Biochemist: The target is a DUF2690 domain-containing protein from Phytohabitans suffuscus.

Target sequence: MGVRSRTASGIAALALAAGLLAVPSPANAAAGCYGSGNPIMLSCNGREPTSYGCDADAVTLVEVDYWGTVALRYSRACHAAWARWTNHSPSGVVATVRIEGSANTYETHTAGYGYEVKWTRMVSFSQYVRACLLKKAPTGDIYKECTPYR

Starting minibinder: MTDAEFEANARIVARAPADDPAALQRLFALINALRRRLIRGGRSDGPAFDRADERTFRLLERFFRAPPRERRELFREFRQVREEFRRLLAQ

Predicted starting complex, target first:
């Protein structure tokens, strides 16, 4: 309705926006898996980083170039890491993205479209971890490039 | 964890037996709530935070492996770590 009355909405919106500046939604979304839940989760192993708000404080520890950028992502809040791969090309890449920990390994497969971004589930940062991309050659051989362990 | 939830959990922990494994898990949740506030407030870049965080990790590893006879000691150490984070947050 295009009525020009400032139905308190302007002031109410400001007050609501100010109240919401405490970021209650991000705080709820960032409940995390490490030390949260019922029963309490003691690690984020096997969990999606975005579903548990772990991407909110994520940093890249190290990366390598191999058919795109393979990044080792780390959330201190979640005490967890995962692999993220970014295709900077319009050409698709069929590959496996993998997070390798000394005790846990998770992987996902690219869809194969250009400019694709793909990431794995998390491993606890209570182990040495690295991010990898695996590419299958026409011969069937598997070639693998990984970040250093962190 | 809201402030009210934090205080309620703290009361439960204070009343629990010193070797209760459920209380140890709840104490870890309290510690992590303080850690997360410091991290998200941009106050996790100092050596005091690093020391407290490393100790938390080592204690959690011990908790997974500890026989029941070690639980009383672990409870005491987790309480010390909680107070370390509380002091950091109060600064």
């Amino acid at each position: 309705m295009g009525v020009r009355s400032r139905t308190a909405s302007g002031i109410a919106a400001l007050a609501l926006a100010a109240g919401l500046l405490a970021v209650p939604s991000p705080a709820n979304a960032a409940a995390g898996c490490y030390g949260s839940g019922n029963p309490i989760m003691l690690s984020c192993n096997g969990r999606e980083p975005t579903s548990y708000g772990c991407d909110a404080d994520a940093v890249t520890l190290v990366e390598v170039d191999y058919w795109g950028t393979v990044a080792l992502r780390y959330s201190r809040a979640c005490h967890a890491a995962w692999a993220r791969w970014t295709n900077h090309s319009p050409s698709g890449v069929v590959a496996t993205v993998r997070i390798e920990g000394s005790a846990n390994t998770y992987e996902t497969h690219t869809a194969g479209y250009g400019y694709e971004v793909k990431w794995t589930r998390m491993v606890s940062f209570s182990q040495y971890v690295r991010a990898c991309l695996l590419k299958k050659a026409p011969t069937g051989d598997i070639y693998k490039e990984c970040t250093p362990y962190r | 964890m809201t402030d009210a939830e934090f205080e309620a959990n703290a009361r439960i922990v204070a009343r629990a037996p010193a070797d209760d494994p459920a209380a140890l898990q709840r104490l870890f949740a309290l510690i992590n709530a303080l850690r997360r506030r410091l991290i998200r407030g941009g106050r996790s870049d100092g050596p005091a935070f690093d020391r407290a965080d490393e100790r938390t990790f080592r204690l959690l590893e011990r908790f997974f492996r500890a026989p029941p006879r070690e639980r009383r000691e672990l409870f005491r150490e987790f309480r010390q770590v909680r107070e370390e984070f509380r002091r950091l947050l109060a600064q």

Structural biologist: All structures and binding effects here are inferred by computation, not observed in experiments.

Biochemist: What does Asn32Glu/Arg36Ala do to the binder?

Structural biologist: It is predicted to impair binding. Both positions lie in helix 2, where Asn32 hydrogen-bonds to the backbone of target Tyr34, and Arg36 to that of target Ala30. Glutamate cannot donate such a bond and alanine cannot reach, so either loss could matter. The mutant has no reliable pose, and the starting design remains the current lead.

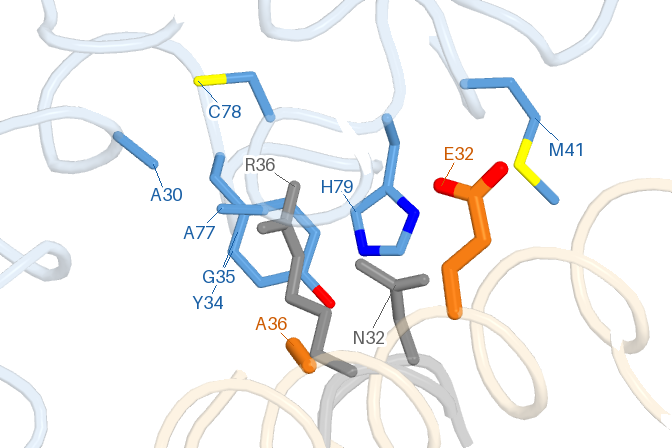
Asn32Glu/Arg36Ala near target Ala30, Tyr34 and Gly35, with old side chains gray, new ones orange and target residues blue. Each close-up shows one of several predicted models, with close polar atoms joined by dashes; the text goes by what most predictions agree on, which may be fewer bonds.

Biochemist: And Phe49Pro/Phe57Trp, in helix 3?

Structural biologist: The calculation disfavors it. Phe49 rests against target Arg76, and Phe57 against target His79 and Ser126. Proline may disturb the helix and tryptophan may crowd its site, but the placement is too uncertain to tell.

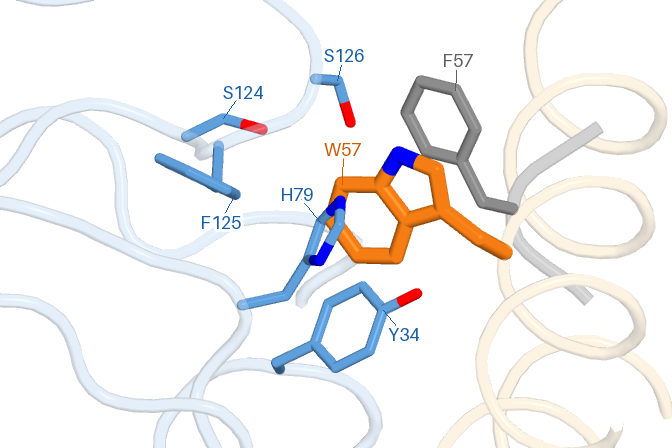
Phe57Trp overlaid on the earlier pose, near target His79 and Ser126.

Biochemist: How does Thr56Leu/Leu60Val fare?

Structural biologist: Predicted binding is improved, making this the current lead. In helix 3, Leu56 grazes target Tyr34 where threonine had no consistent contact, while Val60 trades leucine's packing on that ring for light contact with it and target Leu42. Binder Phe63 now packs against Leu42 too, so the hydrophobic surfaces may fit better. The gain comes despite binder Asn32 losing its hydrogen bond and binder Arg35 nearing the like charge of target Arg76.

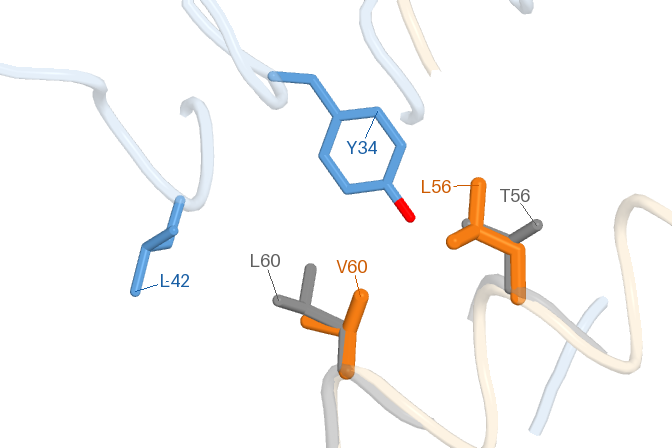
Thr56Leu/Leu60Val beside target Tyr34 and Leu42, with the old binder overlaid on the new pose.

Biochemist: What about Phe28Val/Leu56Met?

Structural biologist: It is much less likely to bind, by the model, and finds no dependable pose. Phe28, in helix 2, covers target Tyr34, Gly35 and Leu42, whereas Leu56 only brushes Tyr34. Losing the broad ring seems the likelier cause, though the edits are not separated.

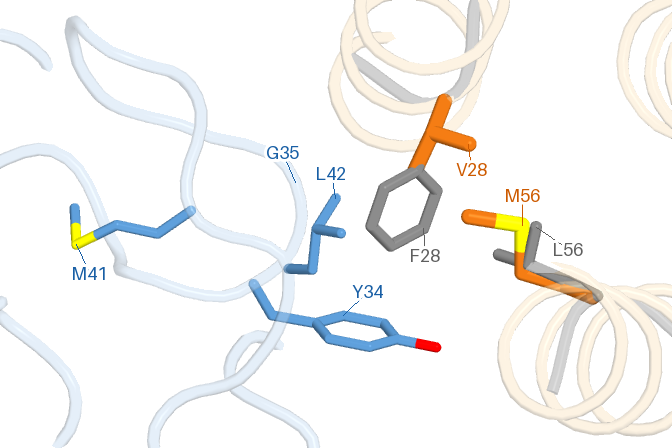
Phe28Val/Leu56Met overlaid on the earlier pose, near target Tyr34, Gly35 and Leu42.

Biochemist: What happens with Asn32Asp/Ile39Arg?

Structural biologist: Predicted binding is greatly reduced. Along helix 2, Asn32 lies against target Tyr34 and Gly35, and Ile39 against target Arg76 and Ala77. No clear pose emerges, but burying an acid against backbone and putting arginine beside arginine could both be costly.

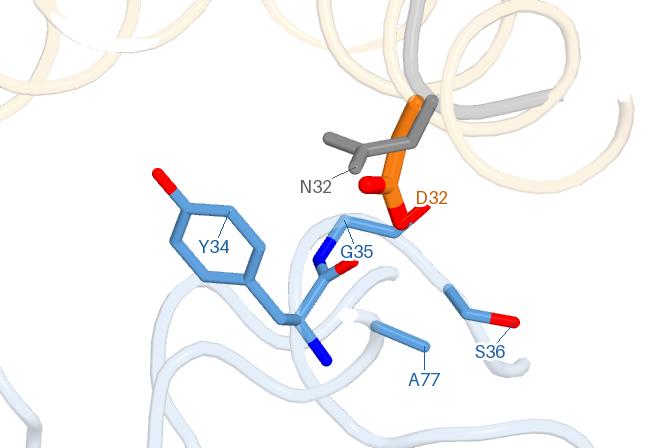
Asn32Asp overlaid on the earlier pose, near target Tyr34 and Gly35.

Biochemist: And Phe28Ile/Asp53Gln?

Structural biologist: This is expected to be a far weaker binder, with no settled placement. Isoleucine is hydrophobic but lacks the flat face Phe28 offers target Tyr34 and Gly35. Glutamine also removes the charge behind the salt bridge from Asp53, in helix 3, to target Arg76.

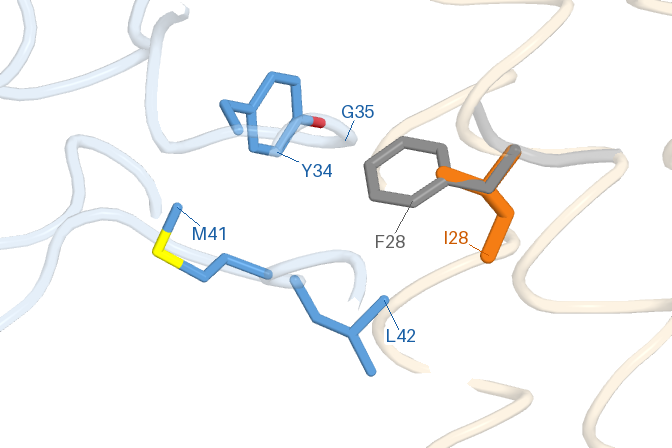
Phe28Ile overlaid on the earlier pose, near target Tyr34, Gly35 and Leu42.

Biochemist: What comes of Gln25Arg/Phe57Thr?

Structural biologist: The calculation strongly favors it, and it becomes the current lead. In helix 2, Gln25 only skimmed target Ile40 and Leu42; the longer arginine hydrogen-bonds to the Ile40 backbone and packs against Leu42. In helix 3, Phe57 simply leaned on target His79, while threonine hydrogen-bonds to it and also meets target Ser126. Either new bond could contribute.

Binder Asn32 also regains its bond to target Tyr34, and binder Arg35 no longer crowds target Arg76. The salt bridge from binder Asp53 disappears, so it seems dispensable here.

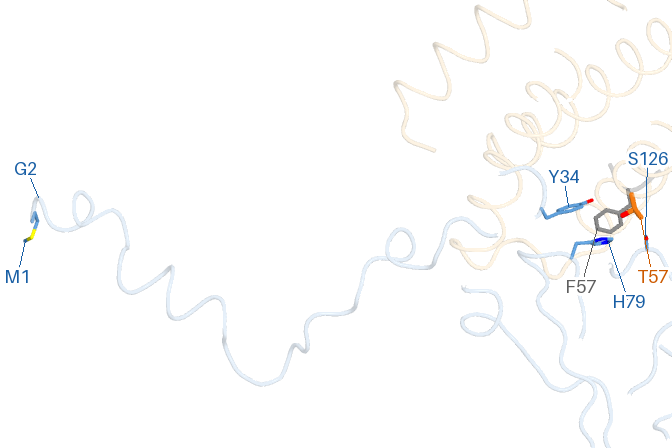
Phe57Thr beside target His79 and Ser126.

Biochemist: How about Asp45Ser/Phe63Arg?

Structural biologist: It is predicted to impair binding severely. Asp45, in the loop between helices 2 and 3, is at the fringe of target Arg76, while Phe63 in helix 3 packs against target Leu42. A charge probably suits that leucine less than a ring does, though no trustworthy pose confirms this.

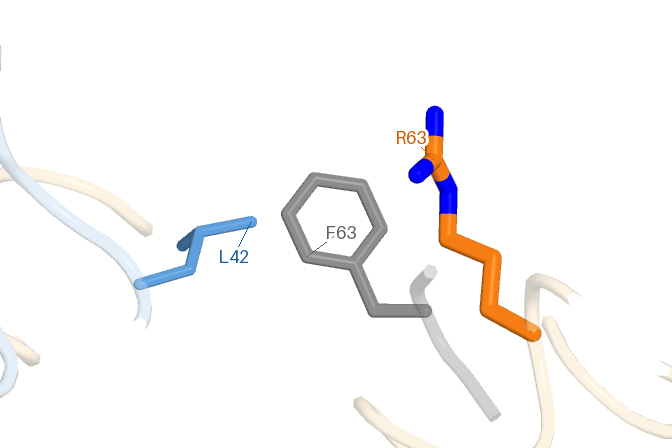
Phe63Arg overlaid on the earlier pose, near target Leu42.

Biochemist: And Ala29Gly/Asn32Asp, in helix 2?

Structural biologist: By the model, it is far less likely to bind, and its position is unresolved. Glycine removes the methyl group touching target Ile40 and may loosen the helix. Aspartate keeps asparagine's shape but loses the amide that can donate a hydrogen bond to the backbone of target Tyr34.

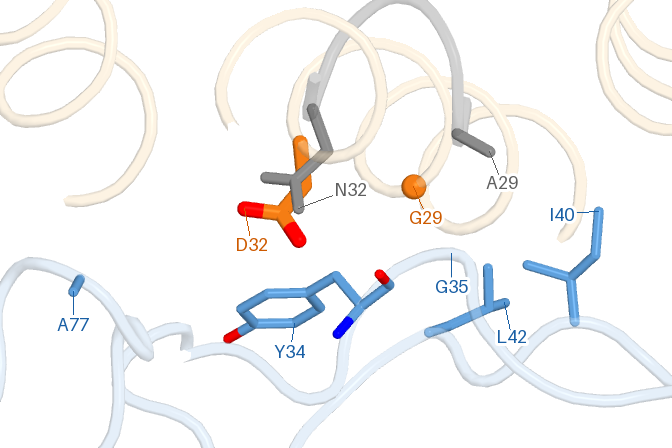
Ala29Gly/Asn32Asp near target Tyr34, Gly35 and Ile40.

Biochemist: What does Ser44Val do?

Structural biologist: Predicted binding is sharply reduced, with no convincing pose. In the current lead, this loop serine makes only glancing contact with target Arg76, so the contacts do not explain so large an effect.

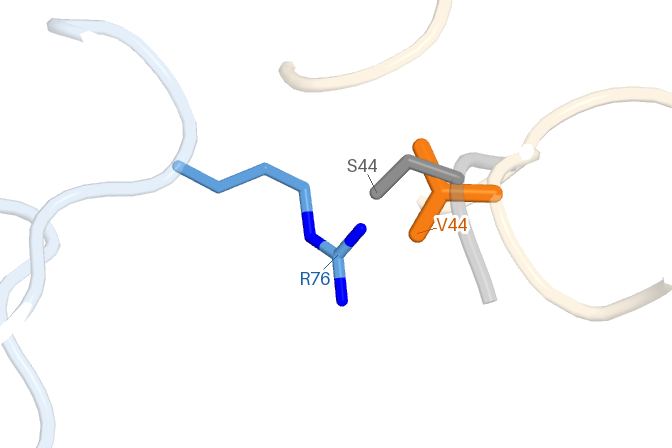
Ser44Val overlaid on the earlier pose, near target Arg76.

Biochemist: What about Phe28Ile/Glu61Arg?

Structural biologist: The calculation strongly disfavors it and cannot place it reliably. The ring over target Tyr34, Gly35 and Leu42 goes again. So does Glu61 in helix 3, which hydrogen-bonds to target Ser126; arginine is longer and cannot accept a bond as a carboxylate does.

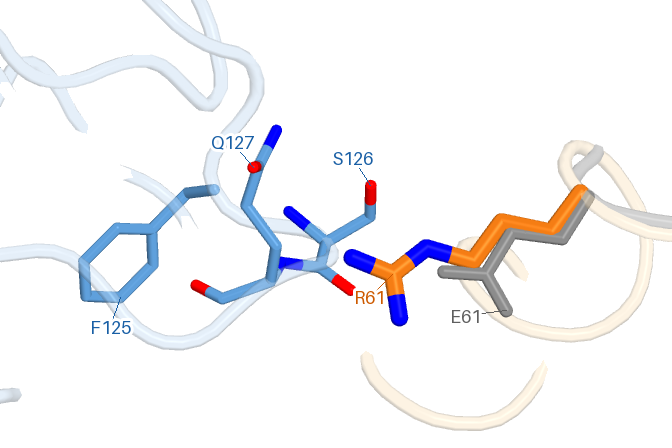
Glu61Arg overlaid on the earlier pose, near target Ser126.

Biochemist: How does Arg26Tyr/Phe28Met fare?

Structural biologist: A much weaker binder is expected, again without a firm pose. Arg26, in helix 2, hardly reaches target Ile40, which points suspicion toward position 28. Flexible methionine may be a poor substitute for a rigid ring against target Tyr34 and Leu42.

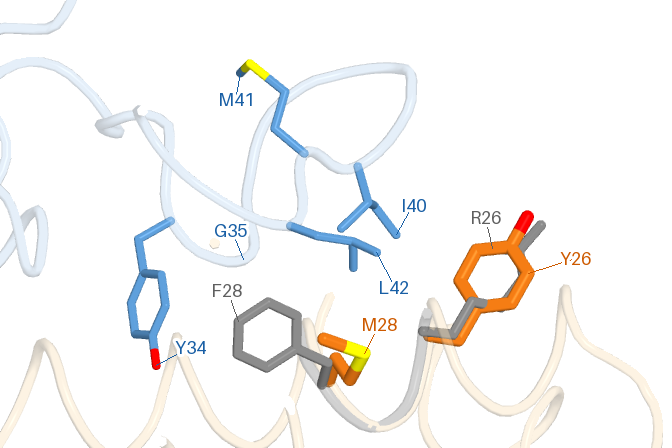
Arg26Tyr/Phe28Met overlaid on the earlier pose, near target Tyr34, Ile40 and Leu42.

Biochemist: And Phe28Arg/Arg40Ser?

Structural biologist: This mutant is predicted to impair binding greatly, and its pose is uncertain. Arg40, in helix 2, has no lasting target contact in the current lead. The more plausible problem is a charge replacing Phe28 on the largely nonpolar patch around target Leu42.

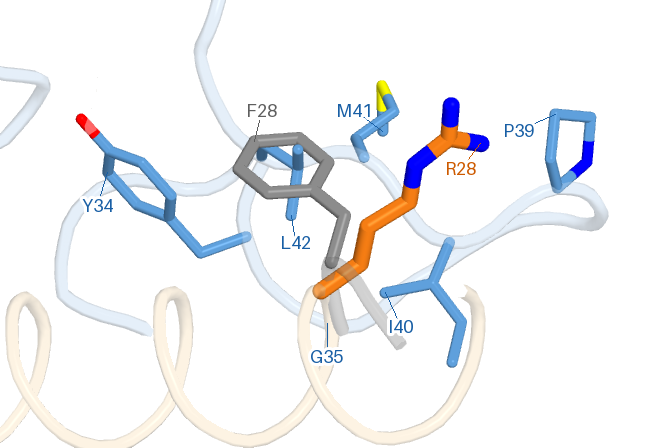
Phe28Arg near target Tyr34, Gly35 and Leu42.

Biochemist: What happens with Arg36Gln?

Structural biologist: It is more likely to bind, by the model, and becomes the current lead. This helix 2 arginine was only brushing target Ala31 and Tyr34. Glutamine instead nestles against target Ala77 and hydrogen-bonds to its backbone. The credit belongs to this single edit, probably because a shorter, neutral amide fits that spot.

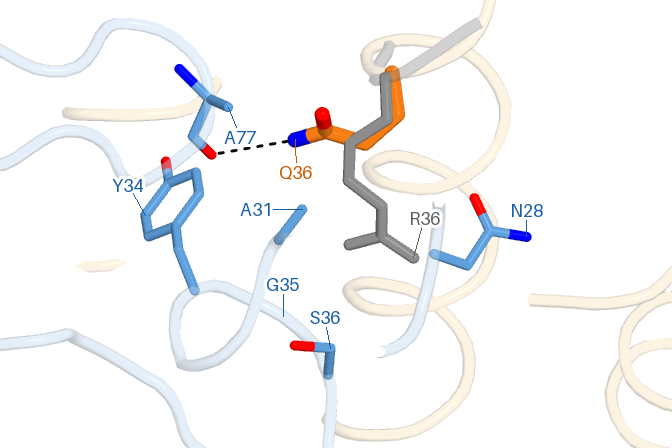
Arg36Gln near target Ala31, Tyr34 and Ala77.

Biochemist: What about Phe28Leu/Asn32Tyr?

Structural biologist: Predicted binding is heavily reduced, and no clear pose remains. These residues, a helical turn apart, both cover target Tyr34 and Gly35. Leucine offers less flat surface than phenylalanine, and tyrosine is probably too bulky to reproduce asparagine's close backbone bond.

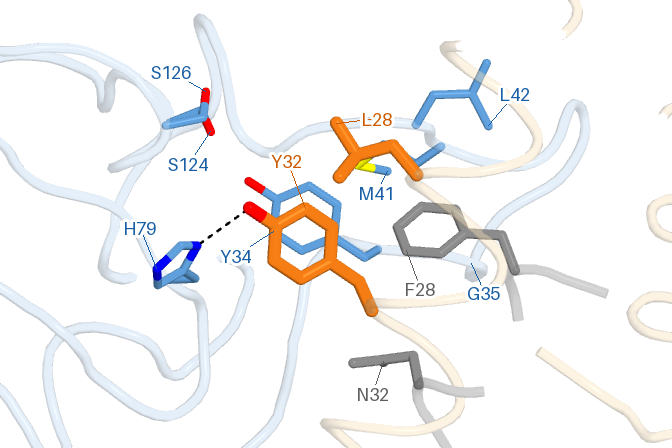
Phe28Leu/Asn32Tyr near target Tyr34, Gly35 and Leu42.

Biochemist: How does Arg25Gly/Asp45Glu fare?

Structural biologist: It is strongly disfavored by the calculation. Gly25 keeps only a faint contact with target Ile40, losing arginine's backbone hydrogen bond and its packing on target Leu42. The loop acid at 45 grazes target Arg76 either way, so losing Arg25 is the likelier cause.

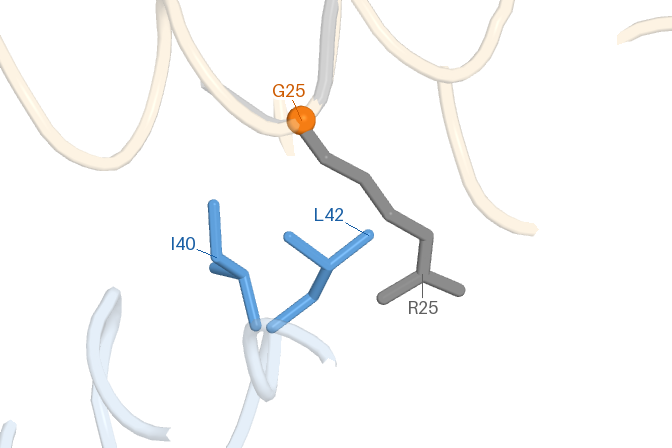
Arg25Gly beside target Ile40 and Leu42.

Biochemist: And Gln36Arg/Phe63Lys?

Structural biologist: This is expected to be a weaker binder. Arg36 gives up glutamine's bond to target Ala77, instead touching target Ala31 and bonding to the Tyr34 backbone, while binder Ile39 picks up contact with Ala77. Lys63 scarcely reaches target Leu42, where phenylalanine packed. Undoing the favored glutamine and losing the ring may both contribute.

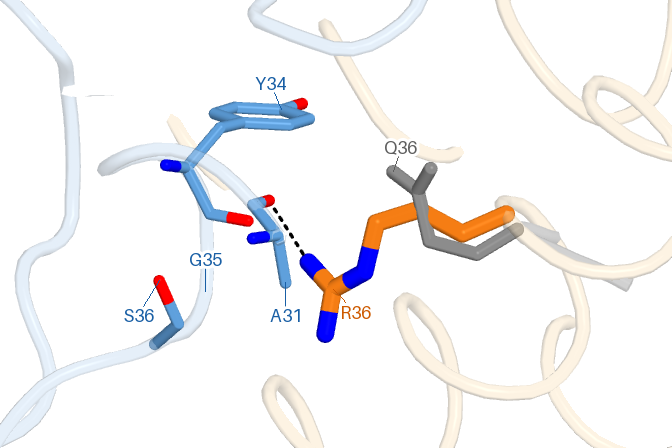
Gln36Arg near target Ala31 and Tyr34, with the old binder overlaid on the new pose.

Biochemist: What does Ser44Val/Phe64Glu do?

Structural biologist: It is predicted to improve binding and becomes the current lead. In the loop, Val44 packs against target Arg76, which serine only grazed. In helix 3, Glu64 keeps phenylalanine's contact with target Leu42, presumably through its methylene groups. Binder Thr57 loses its packing on target His79 but retains the hydrogen bond.

Ser44Val alone was strongly disfavored before Gln36 arrived, so its effect may depend on context, or Glu64 may supply the gain. The contacts do not settle this.

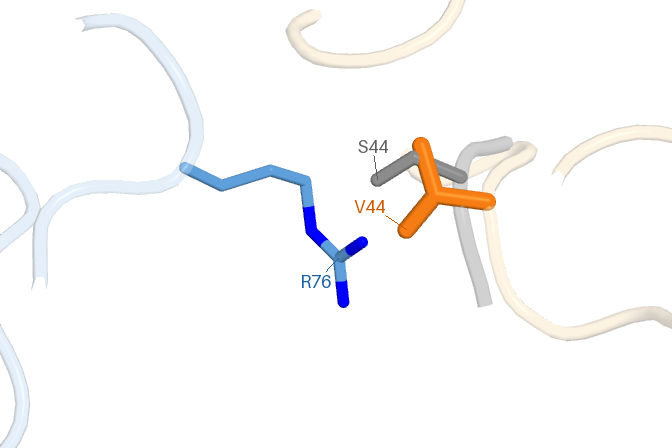
Ser44Val beside target Arg76.

Biochemist: Which design is best overall?

Structural biologist: That one, carrying Gln25Arg/Arg36Gln/Ser44Val/Thr56Leu/Phe57Thr/Leu60Val/Phe64Glu. It is expected to be a far stronger binder than the starting design, and its interface is confidently predicted.

Final sequence: MTDAEFEANARIVARAPADDPAALRRLFALINALRQRLIRGGRVDGPAFDRADERLTRLVERFERAPPRERRELFREFRQVREEFRRLLAQ

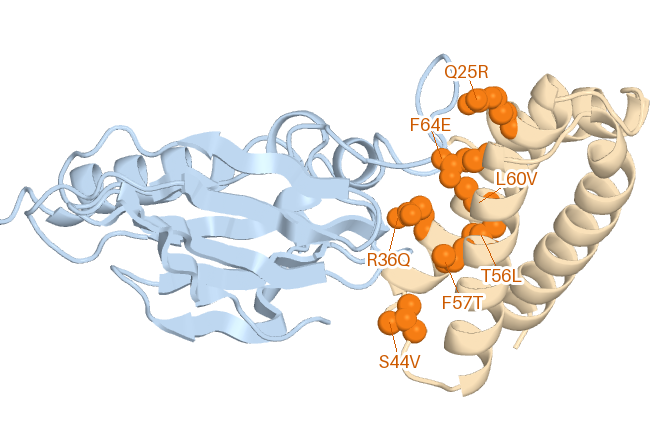
The whole final complex, with the target pale blue, the binder pale orange and side chains that differ from the start as orange spheres.

Biochemist: So what does this target want from a binder?

Structural biologist: The site is mostly loops, and the predictions favor covering their nonpolar surfaces while hydrogen-bonding to their exposed backbone. Binder Phe28 spans target Tyr34, Gly35 and Leu42, with Ala29 against target Ile40, and Val60, Phe63 and Glu64 around Leu42. The backbone bonds call for donors of suitable length: binder Arg25 to target Ile40, Asn32 to Tyr34, Gln36 to Ala77, and Arg35 to Arg76 and Ala77.

Elsewhere, the favored design has polar partners, Thr57 and Glu61, for target His79 and Ser126. It meets target Arg76 with nonpolar Ile39 and Val44, without a salt bridge, although valine's benefit is uncertain.

The predictions argue against replacing the ring at binder position 28, an acid or bulky residue at 32, glycine at 25 or 29, and positive charge at 39, 61 or 63. Those warnings all come from paired edits, with the repeated losses at 28 and 32 the most persuasive. At 36, a single edit shows that the calculation favors glutamine over arginine.